The target was a LysR family transcriptional regulator substrate-binding protein from Propionibacteriaceae.

Target sequence: MTTPRDPGPAALRVGNVAGVTVTKWRRIWEERFPRTPLSVVEVAEADQRRALLGDTVDMCFVRQPIDGEGLHVIPLYDELPVVWMSKDHELSLLDEVTATDLVDVRVIADAEPASVELATYSAAVLHVPMSIARSHSRRDLVYRPLVDAPSTTVALAWRTDSGNEWIDEFIGIVRGRTPNSSRSAKERGDEQKPAEKVAQPRKSGVAGRAGRPTGRGGRPRRR

Starting minibinder sequence: MRRKMTEAVKIVMISPTLDFAERKMNELIAEYNAAGGGDREEAGRKMEKLARKTVALVEAIRNNQ

Modelled complex:
């Protein structure tokens, strides 16, 4: 119990905030480095900087903003905002919600269990990224686009003084580089278009290298 | 884990829902009257959709679904 660090075998420890899907990148890592363990642990958004600075993870998928002092931070993709609420809430009558629709509504900007409970009774609605509403979906809740609010951005972060040599390999996987083509990212140029496009919240999933659901390397343009 | 709604709770939820729907419908009517061409057709589609969704939501509340 007093050991702050388990001497486990993980060569790279990656933290992950809610809503970020890492399944494709984990699979690529396991295929490429089958003898090098990767662990992924959930990190609360409020703890993301503390987890990096406290050396409980080597890297973290974070949701901006984050104080970047002492960290490298690479933006990866934008997330669309939604209002997440009871299916019986009157705002569910709308296909899209605006800030004007929310003027007299209690809005909570997190998805903590207590906040979700308030939403189930229509005591509040939750302003969160769509990824969180979708990954924690419930039959009694629905979400609608909040069309005049800014997107949020998911980034990958690690400490500037880290000596973990596996960090570069994981960055390469997330950006879509392969061993034979790390120097020529084929269709997915290595150009950084973080915040790339909030334009496509479609289920089809676009953007080649971002954690796209279909996970096909063969046609990953930009994700 | 959710308890079922009593009839009194259902009544309390339906009235504000109808008041909200009326306010949104009045906004759409104003848009329809001010618009022409494609914008008018879009406002009309939103009005029809709002009416259908309002009926469906009231029925869902009454059936405690």
């Amino acid at each position: 119990m007093t050991t702050p660090r388990d001497p486990g075998p993980a060569a790279l420890r990656v933290g992950n905030v809610a809503g970020v899907t890492v399944t494709k990148w984990r699979r690529i890592w396991e295929e490429r480095f089958p003898r090098t363990p990767l662990s992924v642990v959930e990190v609360a958004e409020a703890d993301q900087r503390r987890a990096l600075l406290g050396d409980t993870v080597d890297m973290c998928f974070v949701r901006q903003p984050i104080d970047g002092e002492g960290l490298h931070v690479i933006p990866l993709y934008d997330e669309l905002p939604v209002v997440w609420m009871s299916k019986d809430h009157e705002l569910s009558l709308l296909d899209e919600v605006t800030a004007t629709d929310l003027v007299d509504v209690r809005v909570i900007a997190d998805a903590e269990p207590a906040s979700v409970e308030l939403a189930t009774y229509s005591a509040a609605v939750l302003h969160v990224p769509m990824s969180i509403a979708r990954s924690h979906s419930r039959r009694d809740l629905v979400y609608r686009p909040l069309v005049d609010a800014p997107s949020t951005t998911v980034a990958l972060a690690w400490r500037t003084d880290s000596g973990n040599e596996w960090i570069d390999e994981f960055i390469g996987i997330v950006r879509g580089r392969t061993p034979n083509s790390s120097r020529s990212a084929k269709e997915r140029g290595d150009e950084q278009k973080p915040a790339e496009k909030v334009a496509q919240p479609r289920k089809s999933g676009v953007a080649g290298r971002a954690g796209r659901p279909t996970g096909r390397g063969g046609r990953p343009r930009r994700r | 884990m959710r308890r079922k709604m009593t009839e009194a709770v259902k009544i309390v939820m339906i009235s504000p829902t109808l008041d909200f729907a009326e306010r949104k419908m009045n906004e759409l009517i104003a848009e329809y009257n001010a618009a022409g061409g494609g914008d008018r057709e879009e406002a009309g589609r939103k009005m029809e959709k709002l009416a259908r969704k309002t009926v469906a939501l009231v029925e869902a509340i009454r059936n405690n679904q």

All structures and binding effects described here were predicted by computation, not measured.

Tyrosine in place of the binder's Phe20, with arginine in place of Lys24, was predicted to be severely damaging. On the first helix, Phe20 had rested against the target's Glu90, Leu91 and Leu94, while Lys24 met Leu94 and formed a salt bridge with Asp101. The variant could not be placed reliably on the target. An added hydroxyl or a broader charged group may have fitted poorly beside the leucines.

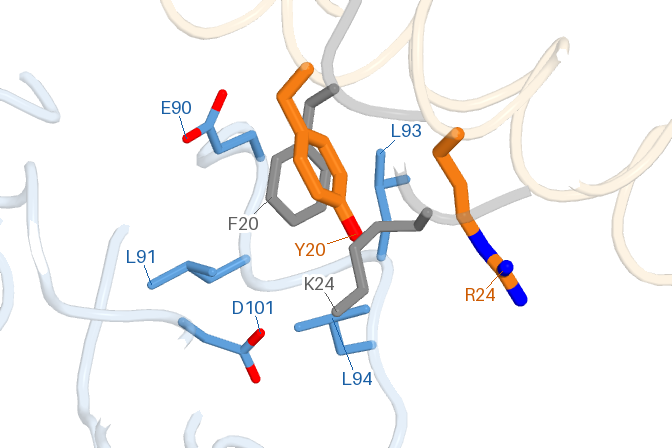
Tyrosine at 20 and arginine at 24 near the target's Glu90, Leu91, Leu94 and Asp101, with old side chains gray, new ones orange and target residues blue. Here and below, any dashes link polar atoms that lie close in one sampled model; some don't hold up in repeat predictions, and the text doesn't count them.

Valine in place of Lys24 and tryptophan in place of Leu50 were together predicted to impair binding greatly. No dependable binding arrangement emerged. Valine could not preserve the salt bridge to the target's Asp101, and tryptophan added bulk on the second helix, where Leu50 had only grazed the target's Leu93.

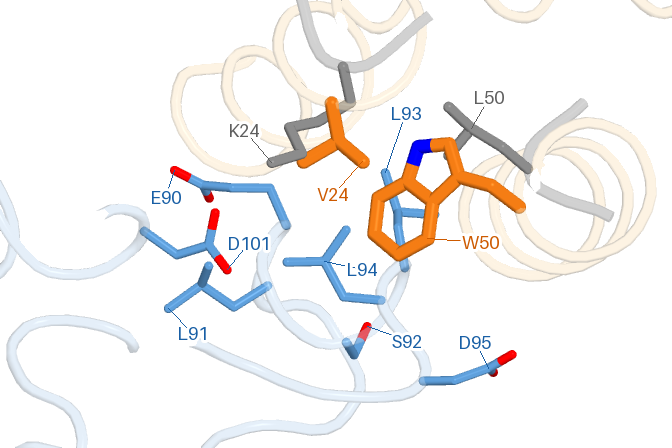
Valine at 24 and tryptophan at 50, overlaid on the earlier pose near the target's Leu93, Leu94 and Asp101.

Glutamine in place of Arg2, with lysine in place of Met13, was predicted to be advantageous. Neither residue at loop position 2 held a lasting contact, and Lys13, like the methionine, only brushed the target's Asp88. A positive charge near that acid may have helped, although the contacts did not establish this. Both mutations entered the parent sequence, the design on which further variants were built.

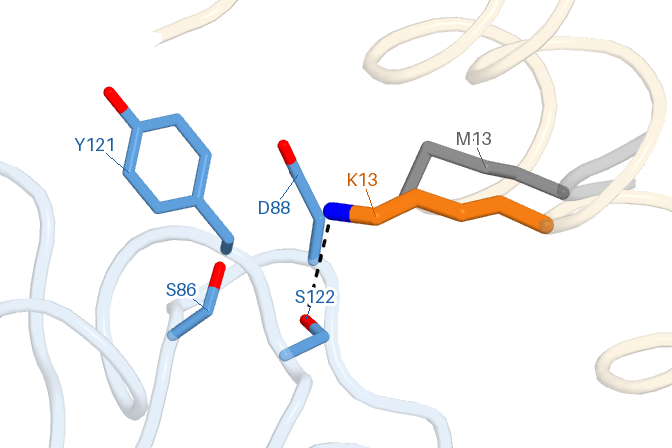
Lysine at 13 near the target's Ser86, Asp88 and Tyr121.

A large predicted impairment of binding came with glycine in place of Ile61 and tyrosine in place of Asn64. Both original residues, around the end of the second helix, had lightly touched the target's Asp88. The variant's placement was uncertain. Glycine may have loosened the helix, or the aromatic ring may have been hard to accommodate.

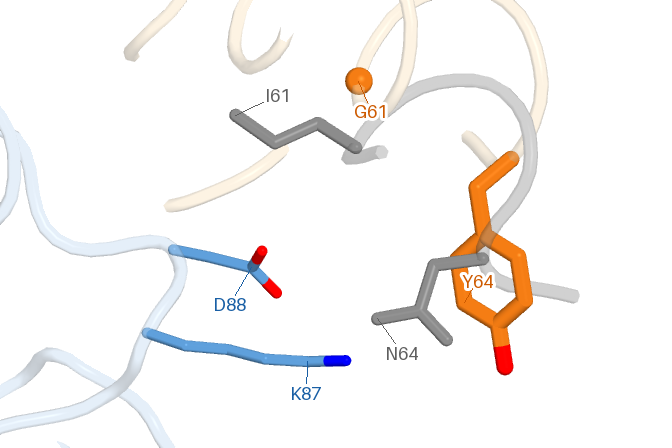
Glycine at 61 and tyrosine at 64 near the target's Lys87 and Asp88.

Arginine in place of Gln2 and glutamate in place of Val12 were predicted to be tolerated, leaving binding about unchanged. Neither position engaged the target steadily before or after, which may explain why new charges mattered little. The parent sequence was kept.

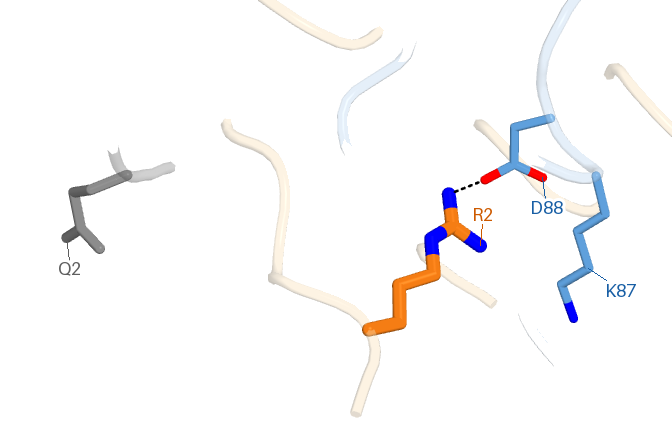
Arginine at 2 and the target's Lys87 and Asp88, with the old binder overlaid on the new pose.

Valine in place of Leu57, alongside leucine in place of Ile61, was predicted to be very harmful. Leu57 had lain against the target's Asp88 and Leu93, with Ile61 just reaching Asp88, but the variant had no reliable binding mode. Both mutations preserved hydrophobicity, so side-chain reach and shape probably mattered on this stretch of the second helix.

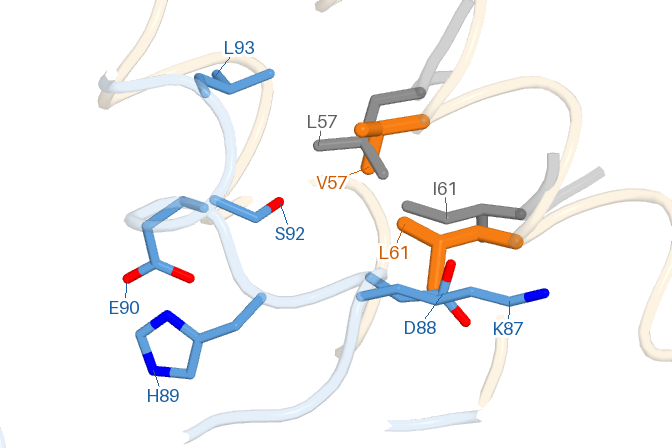
Valine at 57 and leucine at 61 near the target's Asp88 and Leu93.

With tyrosine in place of Met1 and valine in place of Thr54, binding was predicted to be badly impaired. Met1 had made no persistent contact, and Thr54 had only skimmed the target's Leu93. The variant's position on the target was unresolved, a loss these sparse contacts did not explain.

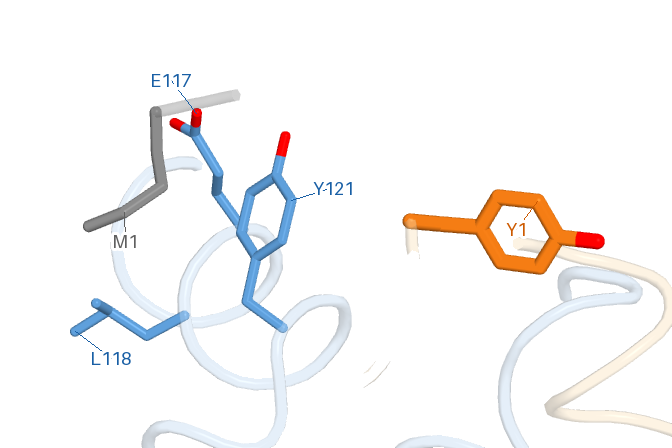
Tyrosine at 1, overlaid on the earlier pose near the target's Glu117, Leu118 and Tyr121.

Serine in place of Gln2, paired with valine in place of Leu57, was predicted to be highly damaging. No trustworthy complex was obtained. Since Gln2 had no stable contact and valine at 57 had now accompanied two large losses, suspicion fell on the shorter side chain, which may not have reached the target's Leu93 and Asp88.

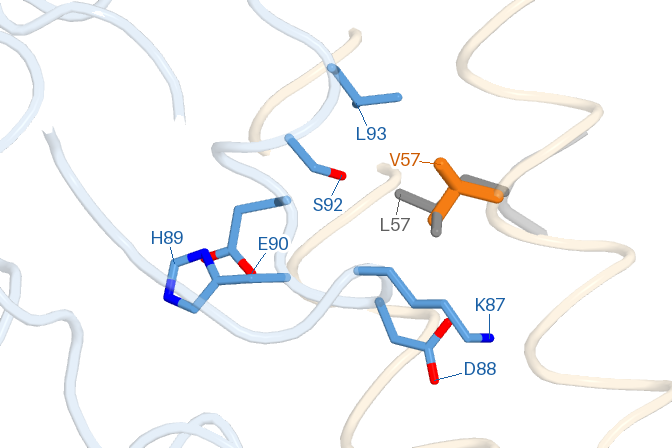
Valine at 57, overlaid on the earlier pose near the target's Asp88 and Leu93.

Glutamine in place of Arg3 and serine in place of Ala21 were predicted to be harmless but no real gain. Loop position 3 still lacked a regular contact, and serine kept alanine's faint touch on the target's Leu93, probably because it was nearly as small. Neither mutation was carried forward.

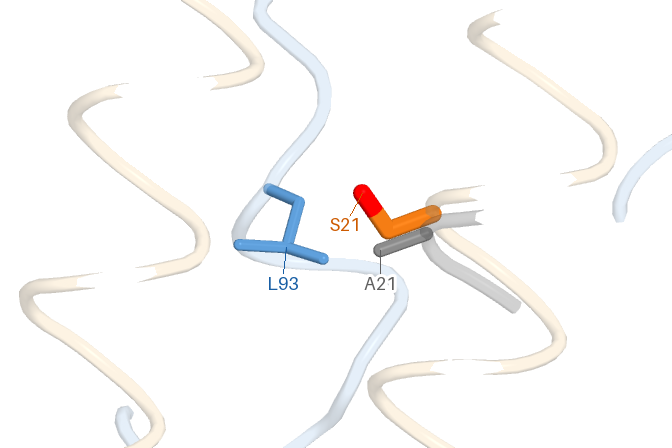
Serine at 21 beside the target's Leu93.

Phenylalanine in place of Lys24, with leucine in place of Lys49, was predicted to impair binding severely. The lysines, on separate helices, had formed salt bridges with the target's Asp101 and Asp95, respectively. The variant found no convincing position, plausibly because hydrophobic side chains could not pair with either acid.

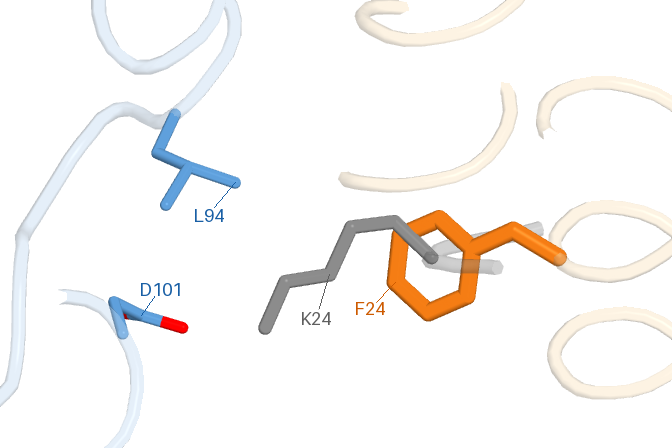
Phenylalanine at 24, overlaid on the earlier pose near the target's Leu94 and Asp101.

The variant with phenylalanine in place of Thr17 and asparagine in place of Phe20 was predicted to be very harmful. Thr17 had made glancing contact with the target's Glu90 and Leu93, and the new complex was too uncertain to interpret. Polar asparagine probably could not replace Phe20 against the target's Leu91 and Leu94, and a ring one turn earlier may have caused crowding.

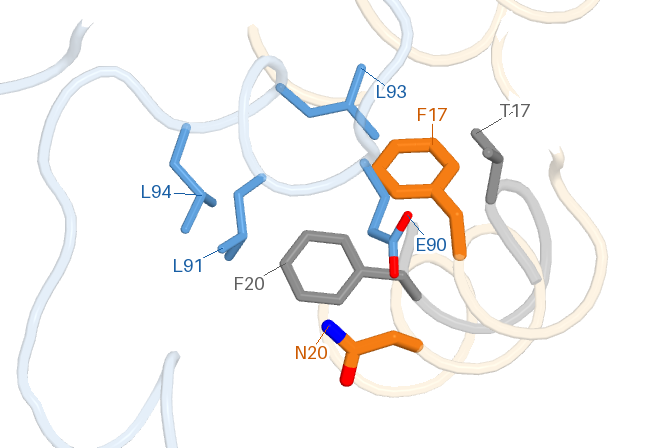
Phenylalanine at 17 and asparagine at 20, overlaid on the earlier pose near the target's Glu90, Leu91, Leu93 and Leu94.

Tyrosine in place of Phe20, this time with proline in place of Lys53, was predicted to be deeply damaging. Lys53 had leaned on the target's Leu93, hydrogen-bonded to its backbone and formed a salt bridge with Asp95, despite the like charge of nearby Arg144. No clear binding mode remained. Proline could supply neither polar interaction and may have distorted the helix, while tyrosine remained suspect.

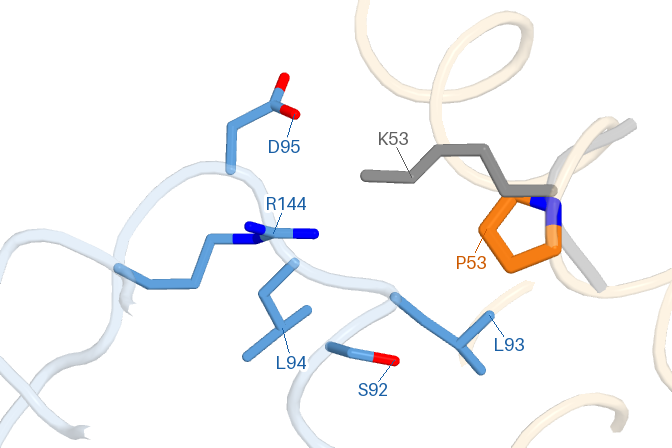
Proline at 53, overlaid on the earlier pose near the target's Leu93, Asp95 and Arg144.

Glutamate in place of Thr17 and valine in place of Ala21 were predicted to impair binding sharply. The variant could not be positioned with confidence. Where threonine had grazed the target's Glu90, glutamate may have been repelled, and branched valine may have been too large for alanine's spot beside the target's Leu93.

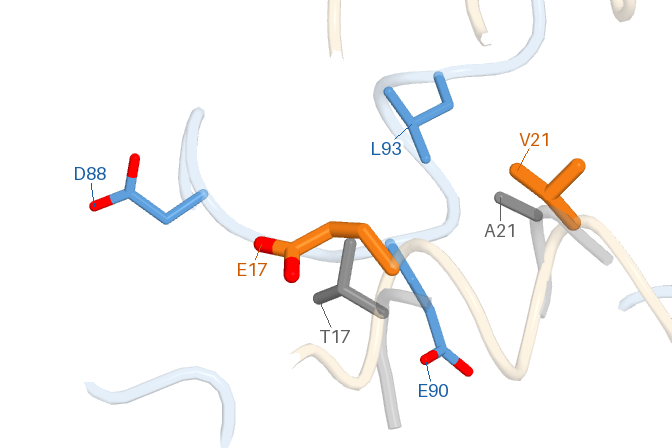
Glutamate at 17 and valine at 21 near the target's Asp88, Glu90 and Leu93.

Threonine in place of both Gln2 and Lys13 was predicted to be harmful, though less drastically. Position 2 still had no consistent contact, while position 13 lost its light touch on the target's Asp88. This fitted the idea that a long, positive side chain suited that acidic loop residue, without isolating the effect.

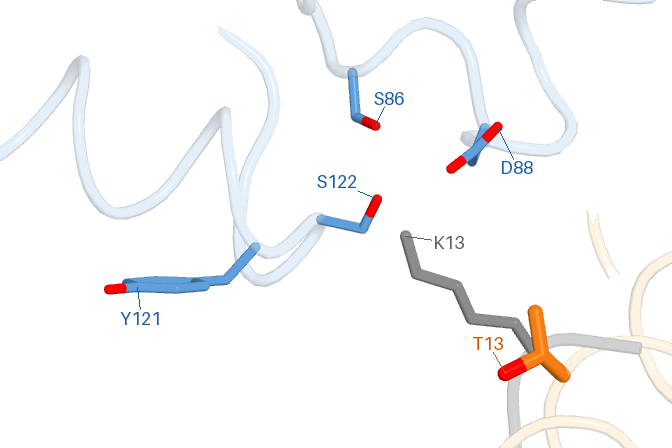
Threonine at 13 near the target's Ser86, Asp88 and Tyr121.

Asparagine in place of Gln2, with phenylalanine in place of Asn64, was predicted to be severely damaging. Only Asn64 had reached the target, marginally at Asp88, and the variant's placement was unreliable. The contacts explained little, but both aromatic residues tried at 64 had accompanied large losses, suggesting that a ring was unwelcome there.

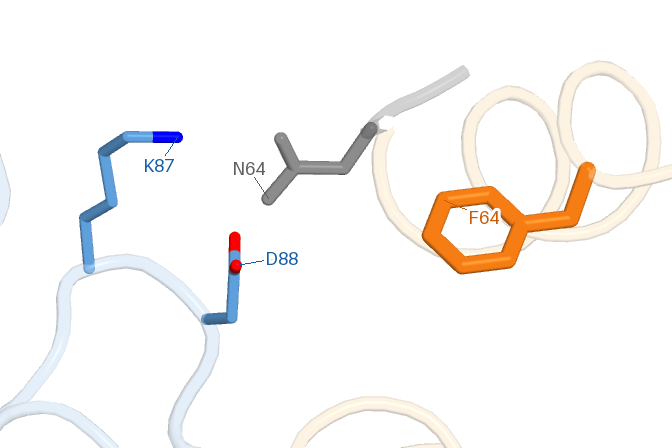
Phenylalanine at 64, overlaid on the earlier pose near the target's Lys87 and Asp88.

Arginine in place of Gln2 and isoleucine in place of Thr17 were predicted to improve binding greatly. Ile17 sat firmly against the target's Glu90, which threonine had merely brushed, while Arg2 made no lasting contact. Elsewhere, the binder's Gln65 gained a backbone hydrogen bond to the target's Lys87, and Leu57 lost its contact with Asp88. Isoleucine was the likelier contributor, perhaps by covering the nonpolar stem of Glu90 without phenylalanine's bulk or glutamate's charge, but it was never tested alone. Both mutations were kept.

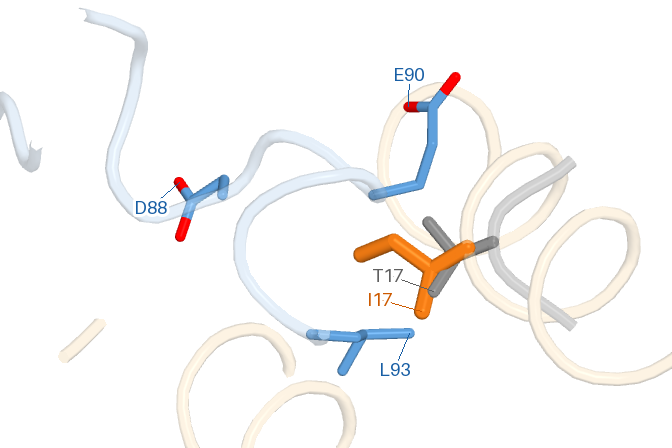
Isoleucine at 17 near the target's Asp88, Glu90 and Leu93.

That variant was the best overall, with a confidently modelled interface and far better predicted binding than the start. With Arg2 restored, it differed from the starting binder only at Lys13 and Ile17.

Final sequence: MRRKMTEAVKIVKISPILDFAERKMNELIAEYNAAGGGDREEAGRKMEKLARKTVALVEAIRNNQ

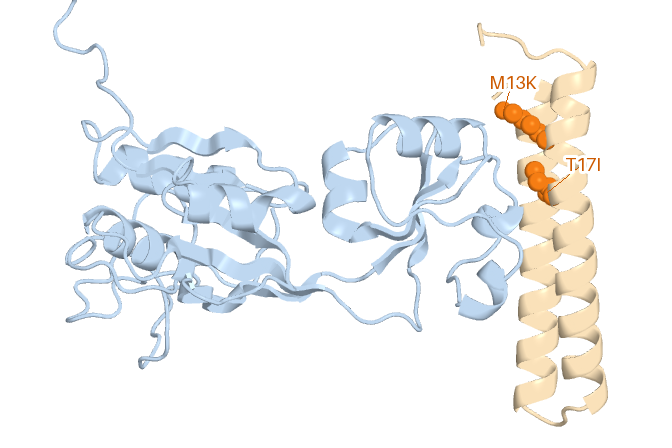
The final complex, with the target pale blue, the binder pale orange and side chains differing from the start as orange spheres.

The predictions favored a binder that covered the target's short helix, Glu90 to Leu93, and the adjoining Leu94 with closely fitting nonpolar side chains. In the final model, the binder's Phe20 contacted Glu90, Leu91, Leu93 and Leu94, Ile17 lay against Glu90, and Leu50 and Leu57 met Leu93. Binder lysines matched the surrounding target acids: Lys13 now formed a salt bridge with Asp88, Lys24 with Asp101, and Lys49 and Lys53 with Asp95. Lys53 also bonded to the target's backbone, while Ile61 at Asp88 and Gln65 at Lys87 completed the interface. Binder positions 2, 3 and 12 appeared more permissive, and a small residue seemed to suit 21.

The predictions argued against replacing those lysines, even with arginine at 24, adding polarity at 20, shortening Leu57, putting an acid at 17, introducing aromatics at 17, 50 or 64, or placing proline or glycine in the second helix. Because mutations came in pairs, each warning remained an inference, but even conservative pairs at the interface could be very damaging to predicted binding.